The target is a transcription regulator AsnC/Lrp ligand binding domain-containing protein from Methanotrichaceae.

Target sequence, possibly a single domain: MTDGIIMVKTVPGHERRVHRILKGIGGIRKMYILFGDFDLFLEVQVGGLLMLNGLVETIRRTEGVITTRTILAQSFEELGPLGTEAC

Starting binder sequence: SKRRLTIFLKDKKSGIWFELPVFLKDEESYERIKRFLEEQAKGEYLFRVVEGRKAKEFKTLEEVLEYLKSLV

Backbone model:
């Protein structure tokens, strides 16, 4: 599994529309509204970097999306029981 | 000493960049970063390591890991 954070910059005034569209896309676990250079903060989890790349492409093709930043992360669930890494 | 780096992975086919911000301070932090990259970066990627205004590019994971090791 690959965990990531995707920050999304939207066209001003399109935040709610983009949120509604992204809500229907698999791999997005949570969405938050931001108040800085980016407008949306997405917690994502997918099967690997190839799938993450596809998810980012899909998000970037969404009407009202200007750009994204994708930060690779590791969830505590990937660290194994009680947050200890198994491998 | 603790070094703040961002490791960028560029998917060669799509041109999309992934970012891995890290603190590199010791052998333990290096080994964690190494293990993570080896698990995640199994495809063909170009790499860019940025520290402040300095940027270095690498064509293989092995080159990146050698560079990071040299900084510890």
């Amino acid at each position: 599994m690959t965990d990531g954070i995707i920050m999304v910059k939207t066209v001003p005034g399109h935040e709610r529309r983009v949120h509604r569209i992204l809500k229907g896309i698999g791999g997005i676990r949570k969405m938050y509204i931001l108040f800085g250079d980016f407008d949306l903060f997405l917690e994502v989890q997918v099967g690997g970097l190839l799938m993450l790349n596809g998810l980012v492409e899909t998000i970037r093709r969404t009407e009202g999306v200007i750009t994204t930043r994708t930060i690779l992360a590791q969830s505590f669930e990937e660290l194994g029981p009680l947050g200890t890494e198994a491998c | 000493s603790k070094r703040r780096l961002t490791i960028f992975l560029k998917d060669k086919k799509s041109g999309i960049w992934f970012e891995l911000p890290v603190f590199l301070k010791d052998e333990e932090s290096y080994e964690r970063i190494k293990r993570f990259l080896e698990e995640q970066a199994k495809g063909e990627y170009l790499f860019r390591v940025v520290e402040g205004r300095k940027a270095k590019e690498f064509k293989t994971l092995e080159e990146v890991l050698e560079y990071l090791k040299s900084l510890v």

Every structure and binding outcome here is a computed prediction, with no laboratory measurement behind it.

Q: The starting binder's loop residue D11 rests on target N53, its strand residue F18 contacts target L49, L52, N53, T70 and L72, and its helix residue F36 covers target L72, A73 and Q74. What do D11S, F18Q and F36G do together?

A: They are predicted to diminish binding sharply, and the variant cannot be placed reliably on the target. Removing two aromatic rings from a largely nonpolar surface is a likely cause, though no substitution is isolated. The starting design remains the parent sequence, which changes only when a variant outranks it.

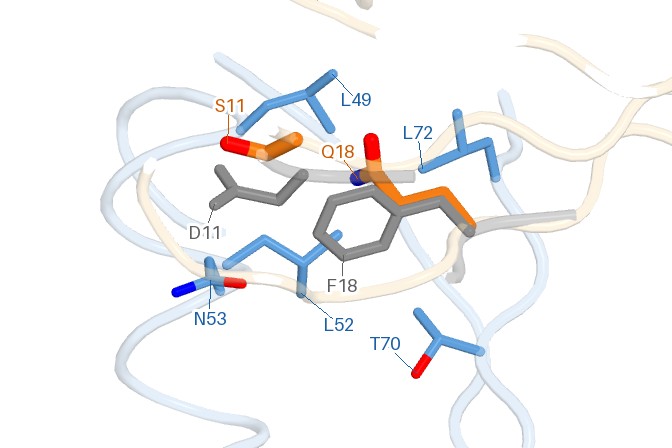
Binder F18Q and D11S beside target L49, L52, N53, T70 and L72, with old side chains gray, new ones orange and target residues blue. Each close-up shows one of several predicted models, with close polar atoms joined by dashes; some don't hold up in repeat predictions, and the text doesn't count them.

Q: Binder I16 lies against V56 and E57 of the target helix, binder F36 meets target L72, A73 and Q74, and binder A41 grazes target L49. How does a variant with I16L, F36I and A41V fare?

A: It ranks lower and has no dependable pose. All three side chains stay hydrophobic, so altered shape may be the trouble, but their effects cannot be separated here.

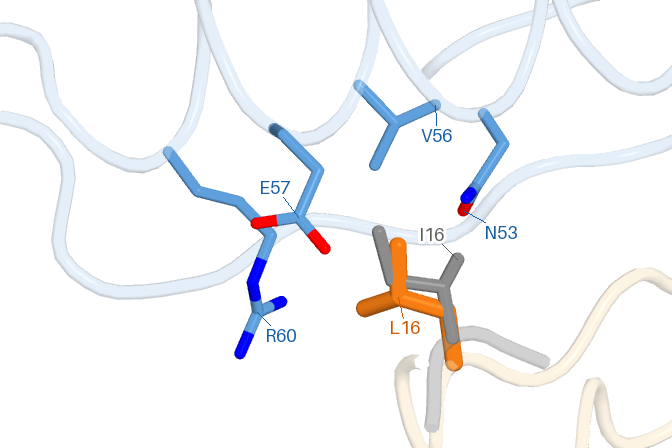
Binder I16L near target N53, V56, E57 and R60.

Q: L20, in the binder's second strand, leans on target L72. What follows from L20P?

A: A large predicted loss, with no clear binding mode. Proline lacks an amide hydrogen and restricts the backbone, so it probably distorts the strand just where binder E19 makes backbone hydrogen bonds to target T70 and L72.

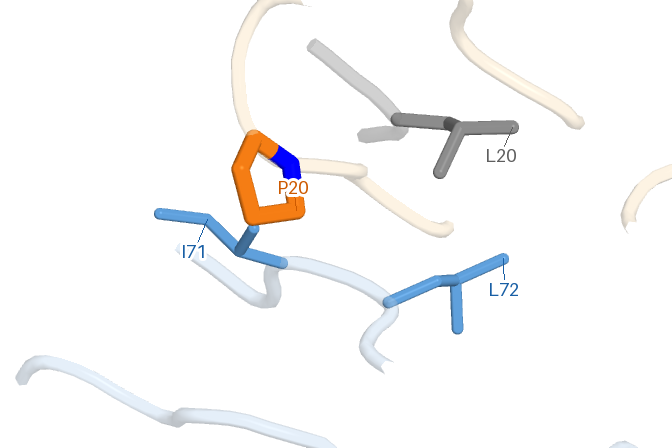
Binder L20P beside target I71 and L72.

Q: Binder F18 spans target helix residues L49, L52 and N53 and target strand residues T70 and L72. What is the effect of F18I alone?

A: The variant ranks far lower, and its placement is uncertain. Hydrophobicity alone seems insufficient: the shorter, branched isoleucine probably cannot fill the space between helix and strand as a ring does.

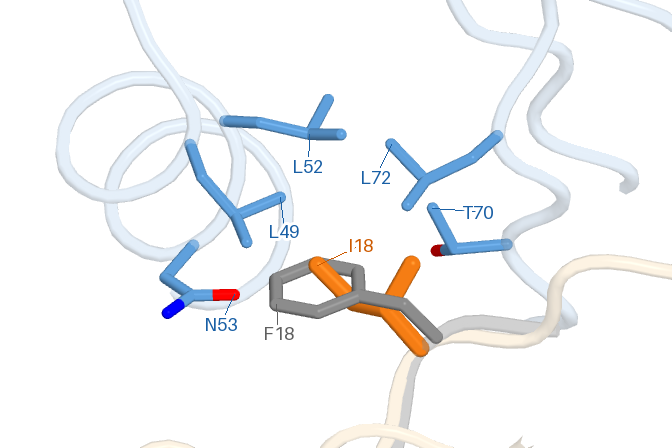
Binder F18I among target L49, L52, N53, T70 and L72.

Q: Binder L9, in the first strand, brushes target L49 and L72. In the binder's loops, S14 hydrogen-bonds to target N53 and A41 just reaches target L49. What happens with L9F, S14G and A41F?

A: The combination is computed to be unfavorable, and no reliable pose emerges. Glycine gives up the hydroxyl, and two new rings could crowd the area around target L49. Either might contribute.

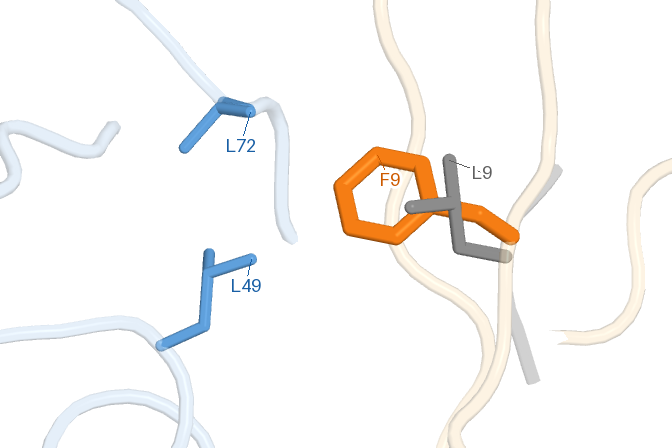
Binder L9F next to target L49 and L72.

Q: Binder loop residue A41 makes only glancing contact with target L49. How does A41V do by itself?

A: It is predicted to boost binding and enters the parent sequence. V41 still only grazes target L49, so the contacts do not explain the gain. The result suggests that I16L, F36I or both drove the loss when they accompanied A41V.

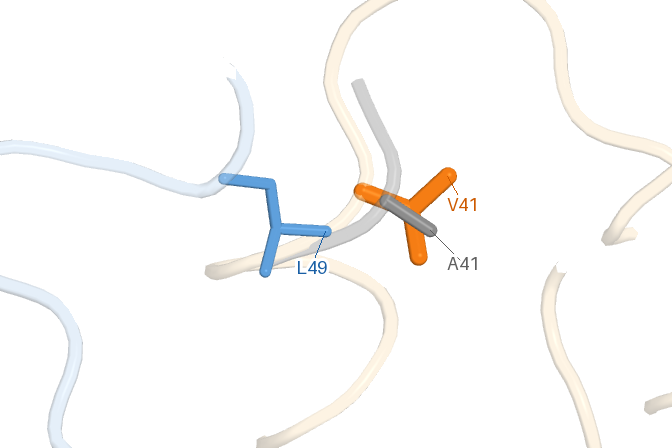
Binder A41V beside target L49.

Q: Binder L9 skims target L49 and L72, binder F36 covers target L72, A73 and Q74, and binder loop residue Y45 rests on target L49. Where do L9F, F36E and Y45V leave the design?

A: It ranks far lower than the parent sequence, without a trustworthy pose. Plausible causes include a charge beside target L72, less cover for target L49 and crowding by the new ring.

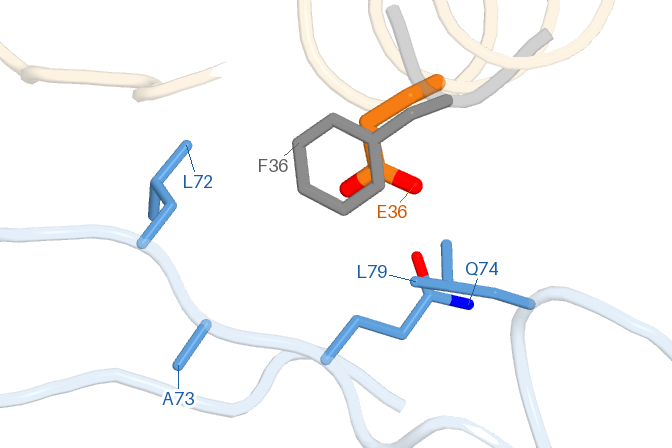
Binder F36E near target L72, A73, Q74 and L79.

Q: Binder D11 contacts target N53, and binder F36 contacts target L72, A73 and Q74. Binder helix residue Q40 sits against target T2, hydrogen-bonding to it and to the backbone of target M1. What comes of D11L, F36S and Q40E?

A: A predicted gain, and all three are carried forward. L11 reaches target L50 as well as N53, while S36 only brushes target Q74. E40 keeps the hydrogen bond to target T2, loses the one to target M1 and meets target L49. Binder F18 also picks up target V56. The added nonpolar contact along the target helix may outweigh the lost ring, but no single substitution can be credited.

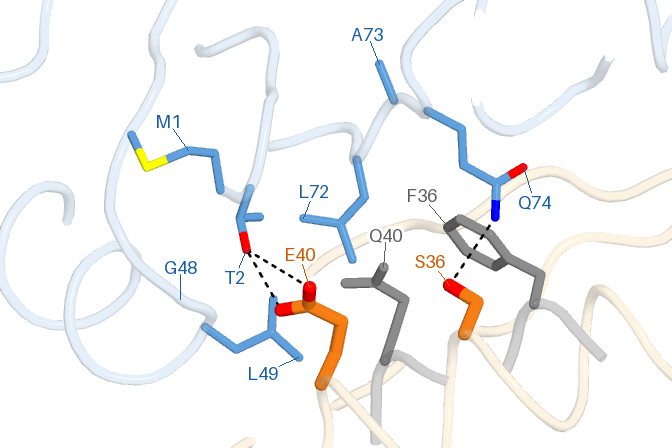
Binder Q40E and F36S with target M1, T2, L49, L72, A73 and Q74.

Q: Binder R4 has no lasting target contact, binder F18 nestles among target L49, L52, N53, V56, T70 and L72, and binder F23 touches target C87. What is expected of R4M, F18S and F23E?

A: They are computed to be strongly unfavorable, leaving the pose unresolved. A small polar serine would vacate the site that F18 fills, which fits the loss with F18I, although the other substitutions may add to it.

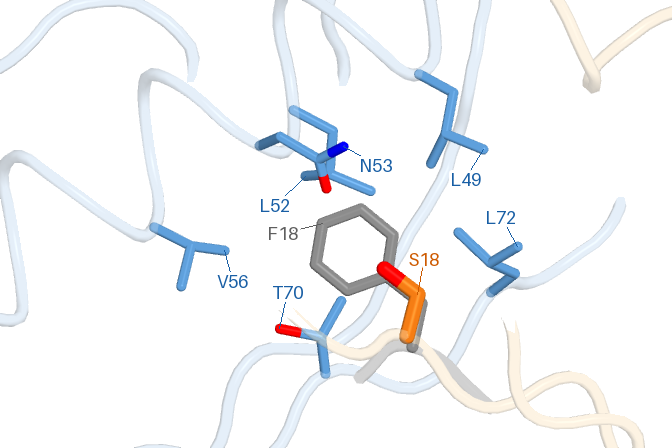
Binder F18S among target L49, L52, N53, V56, T70 and L72.

Q: Binder L11 lies on L50 and N53 of the target helix. How does L11F compare?

A: It ranks lower, so leucine stays. F11 touches the same target residues, but the binder shifts and its F18 loses target V56. In this parent sequence, accommodating the larger ring may cost packing elsewhere.

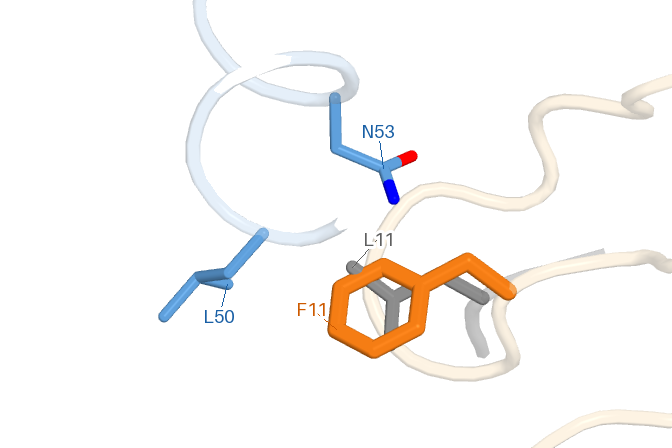
Binder L11F against target L50 and N53.

Q: Binder E19 pairs its backbone with target T70 and L72, lies against target R69 and I71, and forms a salt bridge with that arginine. What does E19Y do?

A: It is predicted to diminish binding greatly, with no convincing pose. Tyrosine can make the same backbone hydrogen bonds in principle, so the lost attraction to target R69 is the likelier cause, perhaps along with the added bulk.

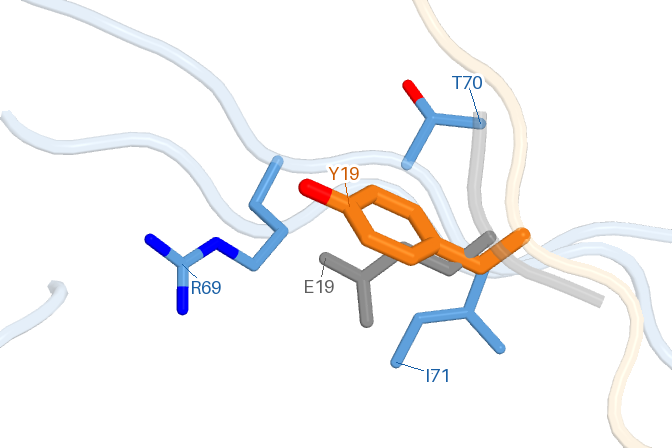
Binder E19Y beside target R69, T70 and I71.

Q: Binder E19 pairs with the charge of target R69, binder S36 grazes target Q74, and binder E40 hydrogen-bonds to target T2 and touches target L49. How do E19M, S36I and E40W fare?

A: The predicted loss is large, and the binder has no settled position. Methionine has roughly glutamate's reach but cannot form the salt bridge, which again points to charge. The two helix substitutions could also be responsible.

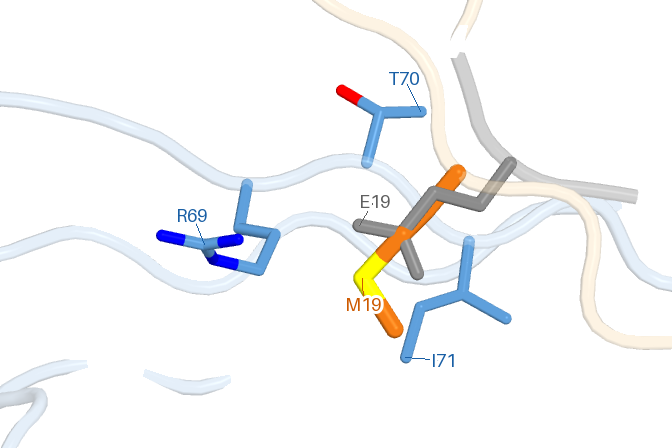
Binder E19M beside target R69, T70 and I71.

Q: R4, on the binder's first strand, makes no consistent target contact, whereas binder E19 engages the target strand from R69 to L72. What results from R4Q and E19R?

A: This variant ranks far lower and lacks a reliable pose. Arginine would be expected to repel target R69. R4Q is not tested separately, but every variant that replaces E19 has suffered a large predicted loss.

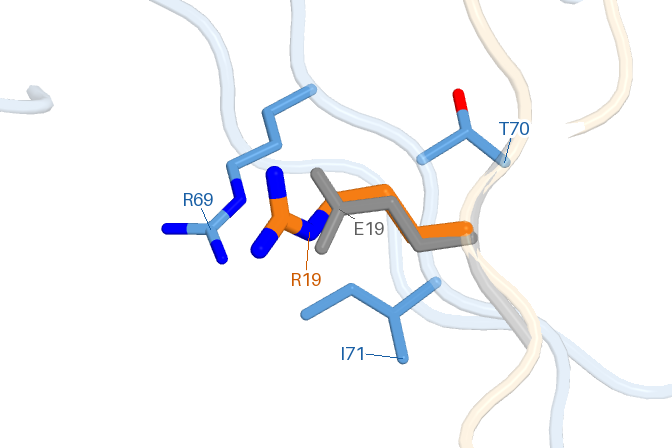
Binder E19R beside target R69, T70 and I71.

Q: Binder strand residues L20 and F23 contact target L72 and C87 respectively, and binder helix residue R32 just reaches target E78. What about L20D, F23Y and R32L?

A: The set is computed to be very unfavorable, with no clear arrangement on the target. L20D is a natural suspect, since aspartate suits strands poorly and would put a charge against target L72, but its share is unknown.

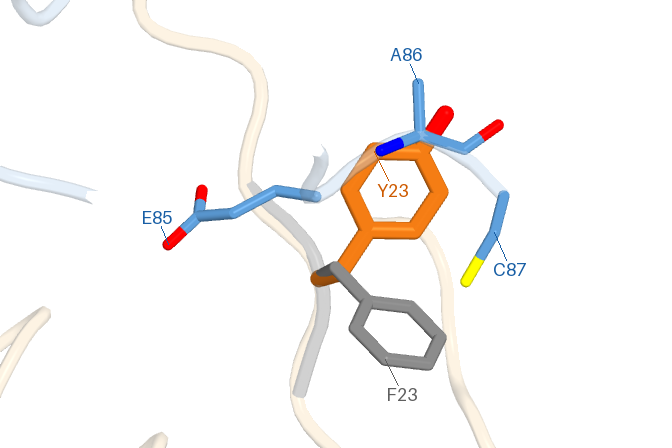
Binder F23Y near target E85, A86 and C87.

Q: Binder loop residue K12 has no regular partner on the target, and binder S36 lightly touches target Q74. What is the outcome of K12P with S36F?

A: The pair is predicted to boost binding and joins the parent sequence. The restored F36 again covers target L72, A73 and Q74, while the pose moves and binder F18 loses target V56. Renewed aromatic packing may explain the gain, and proline may stiffen the loop. Contact with target V56 is evidently something F18 can give up.

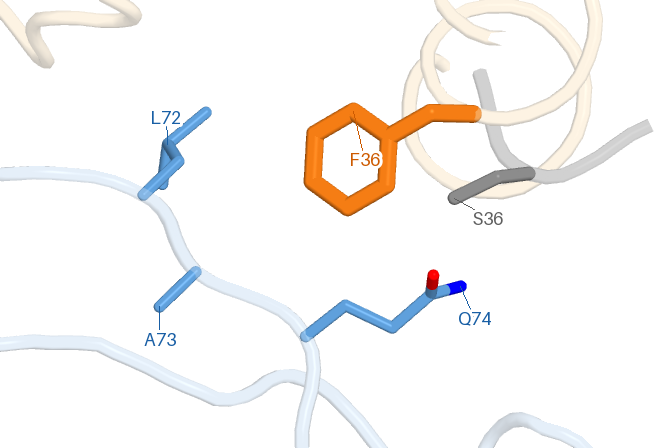
Binder S36F against target L72, A73 and Q74.

Q: Binder F18 now contacts target L49, L52, N53, T70 and L72. How does F18I fare in this parent sequence?

A: It ranks lower, though less severely than before. I18 holds on to target L52, T70 and L72 but loses target L49 and N53, while binder E40 gains packing against target T2. The revised interface may tolerate the substitution better, yet isoleucine still seems too small for the site.

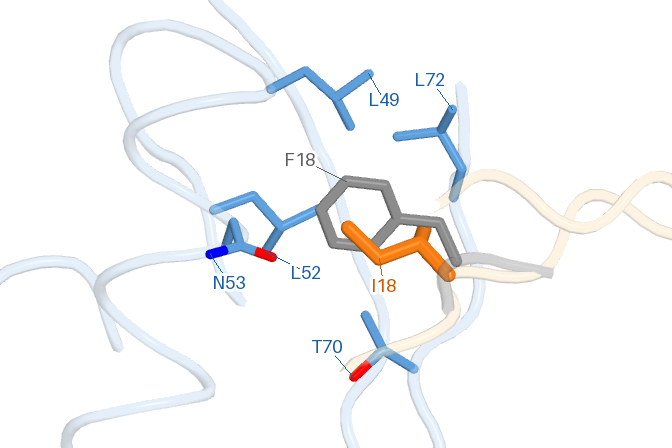
Binder F18I with target L49, L52, N53, T70 and L72.

Q: Binder L11 rests on target L50 and N53, binder S14 hydrogen-bonds to target N53, and binder E40 hydrogen-bonds to target T2. What do L11I, S14A and E40P bring?

A: A large predicted loss. I11 contacts target L49 and L50, but A14 only skims target N53 and P40 only skims target L49. Binder L9 gains packing on target L72, and binder I16 on target N53. These additions apparently cannot offset the missing hydrogen bonds, and proline may also disturb the binder's helix.

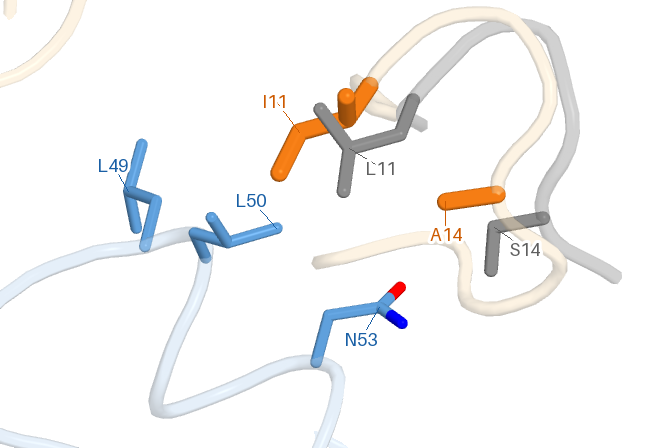
Binder L11I and S14A near target L49, L50 and N53.

Q: In the binder's loops, L11 meets target L50 and N53, G15 brushes target R60, and Y45 leans on target L49. How do L11F, G15D and Y45F perform?

A: They are computed to be favorable and pass into the parent sequence. F11 spans target L49, L50 and N53, D15 still only brushes target R60, and F45 stays on target L49. Binder I16 adds packing on target N53, and binder E40 on target T2.

A more nonpolar surround may suit target L49, and aspartate may weakly attract target R60, although no salt bridge appears. Because L11F alone ranked lower earlier, either its effect depends on its surroundings or its companions compensate for it.

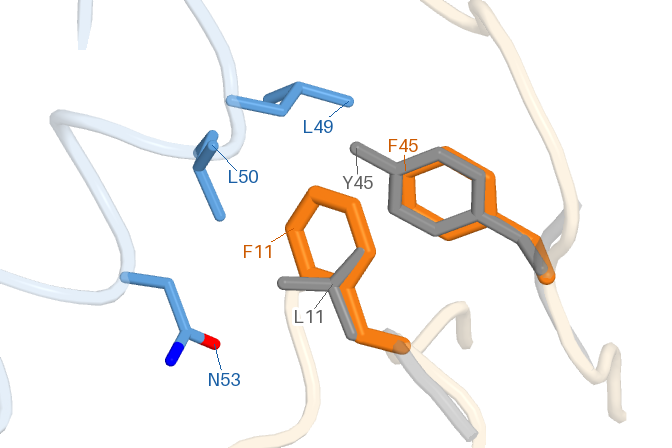
Binder L11F and Y45F around target L49, L50 and N53.

Q: Binder F18 touches target L49, L52, N53, T70 and L72, binder F36 covers target L72, A73 and Q74, and binder F45 sits on target L49. What happens with F18V, F36L and F45I?

A: They are predicted to diminish binding and are not kept. V18 loses target N53 but retains its other partners, L36 merely grazes target Q74, and I45 scarcely reaches target L49. Binder E19 gains packing against target R69, while binder L20 loses target L72. Together, the smaller aliphatic side chains seem to lack the reach of the rings.

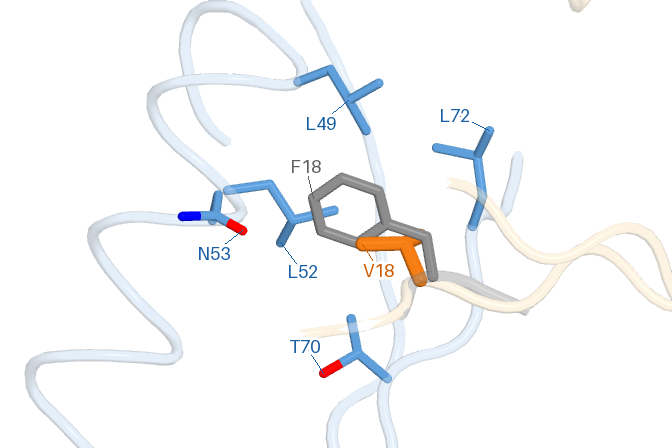
Binder F18V among target L49, L52, N53, T70 and L72.

The best design overall carries D11F, K12P, G15D, Q40E, A41V and Y45F relative to the start. It ranks far higher than the starting binder, and its interface is predicted with confidence.

Final binder sequence: SKRRLTIFLKFPKSDIWFELPVFLKDEESYERIKRFLEEEVKGEFLFRVVEGRKAKEFKTLEEVLEYLKSLV

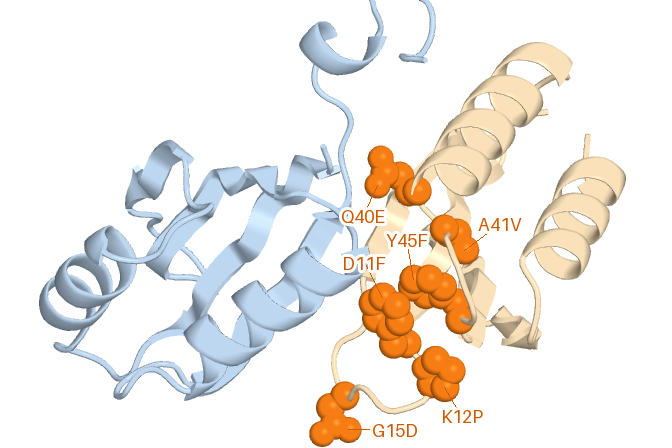
The whole final complex, with the target pale blue, the binder pale orange and side chains that differ from the start shown as orange spheres.

The predictions favor a binder strand that pairs with the backbone of target T70 and L72. On that strand, they favor phenylalanine at 18 to span the target's helix and strand, glutamate at 19 for the salt bridge to target R69, and leucine at 20 against target L72.

Around this core, the favored design covers the target's leucines with nonpolar side chains: binder F11 on target L49 and L50, binder F45 on target L49, and binder L9 and F36 on target L72. Binder I16 lies along the target helix, while binder S14 and E40 hydrogen-bond to target N53 and T2 respectively. These outer preferences are less certain because they mostly come from combined substitutions. Valine is favored over alanine at binder 41, with no evident contact to account for it.

The predictions argue against shrinking binder F18, removing or reversing the charge of binder E19, and placing proline at binder 20. More tentatively, they disfavor acidic side chains against target L72 and giving up the hydrogen bonds to target N53 and T2.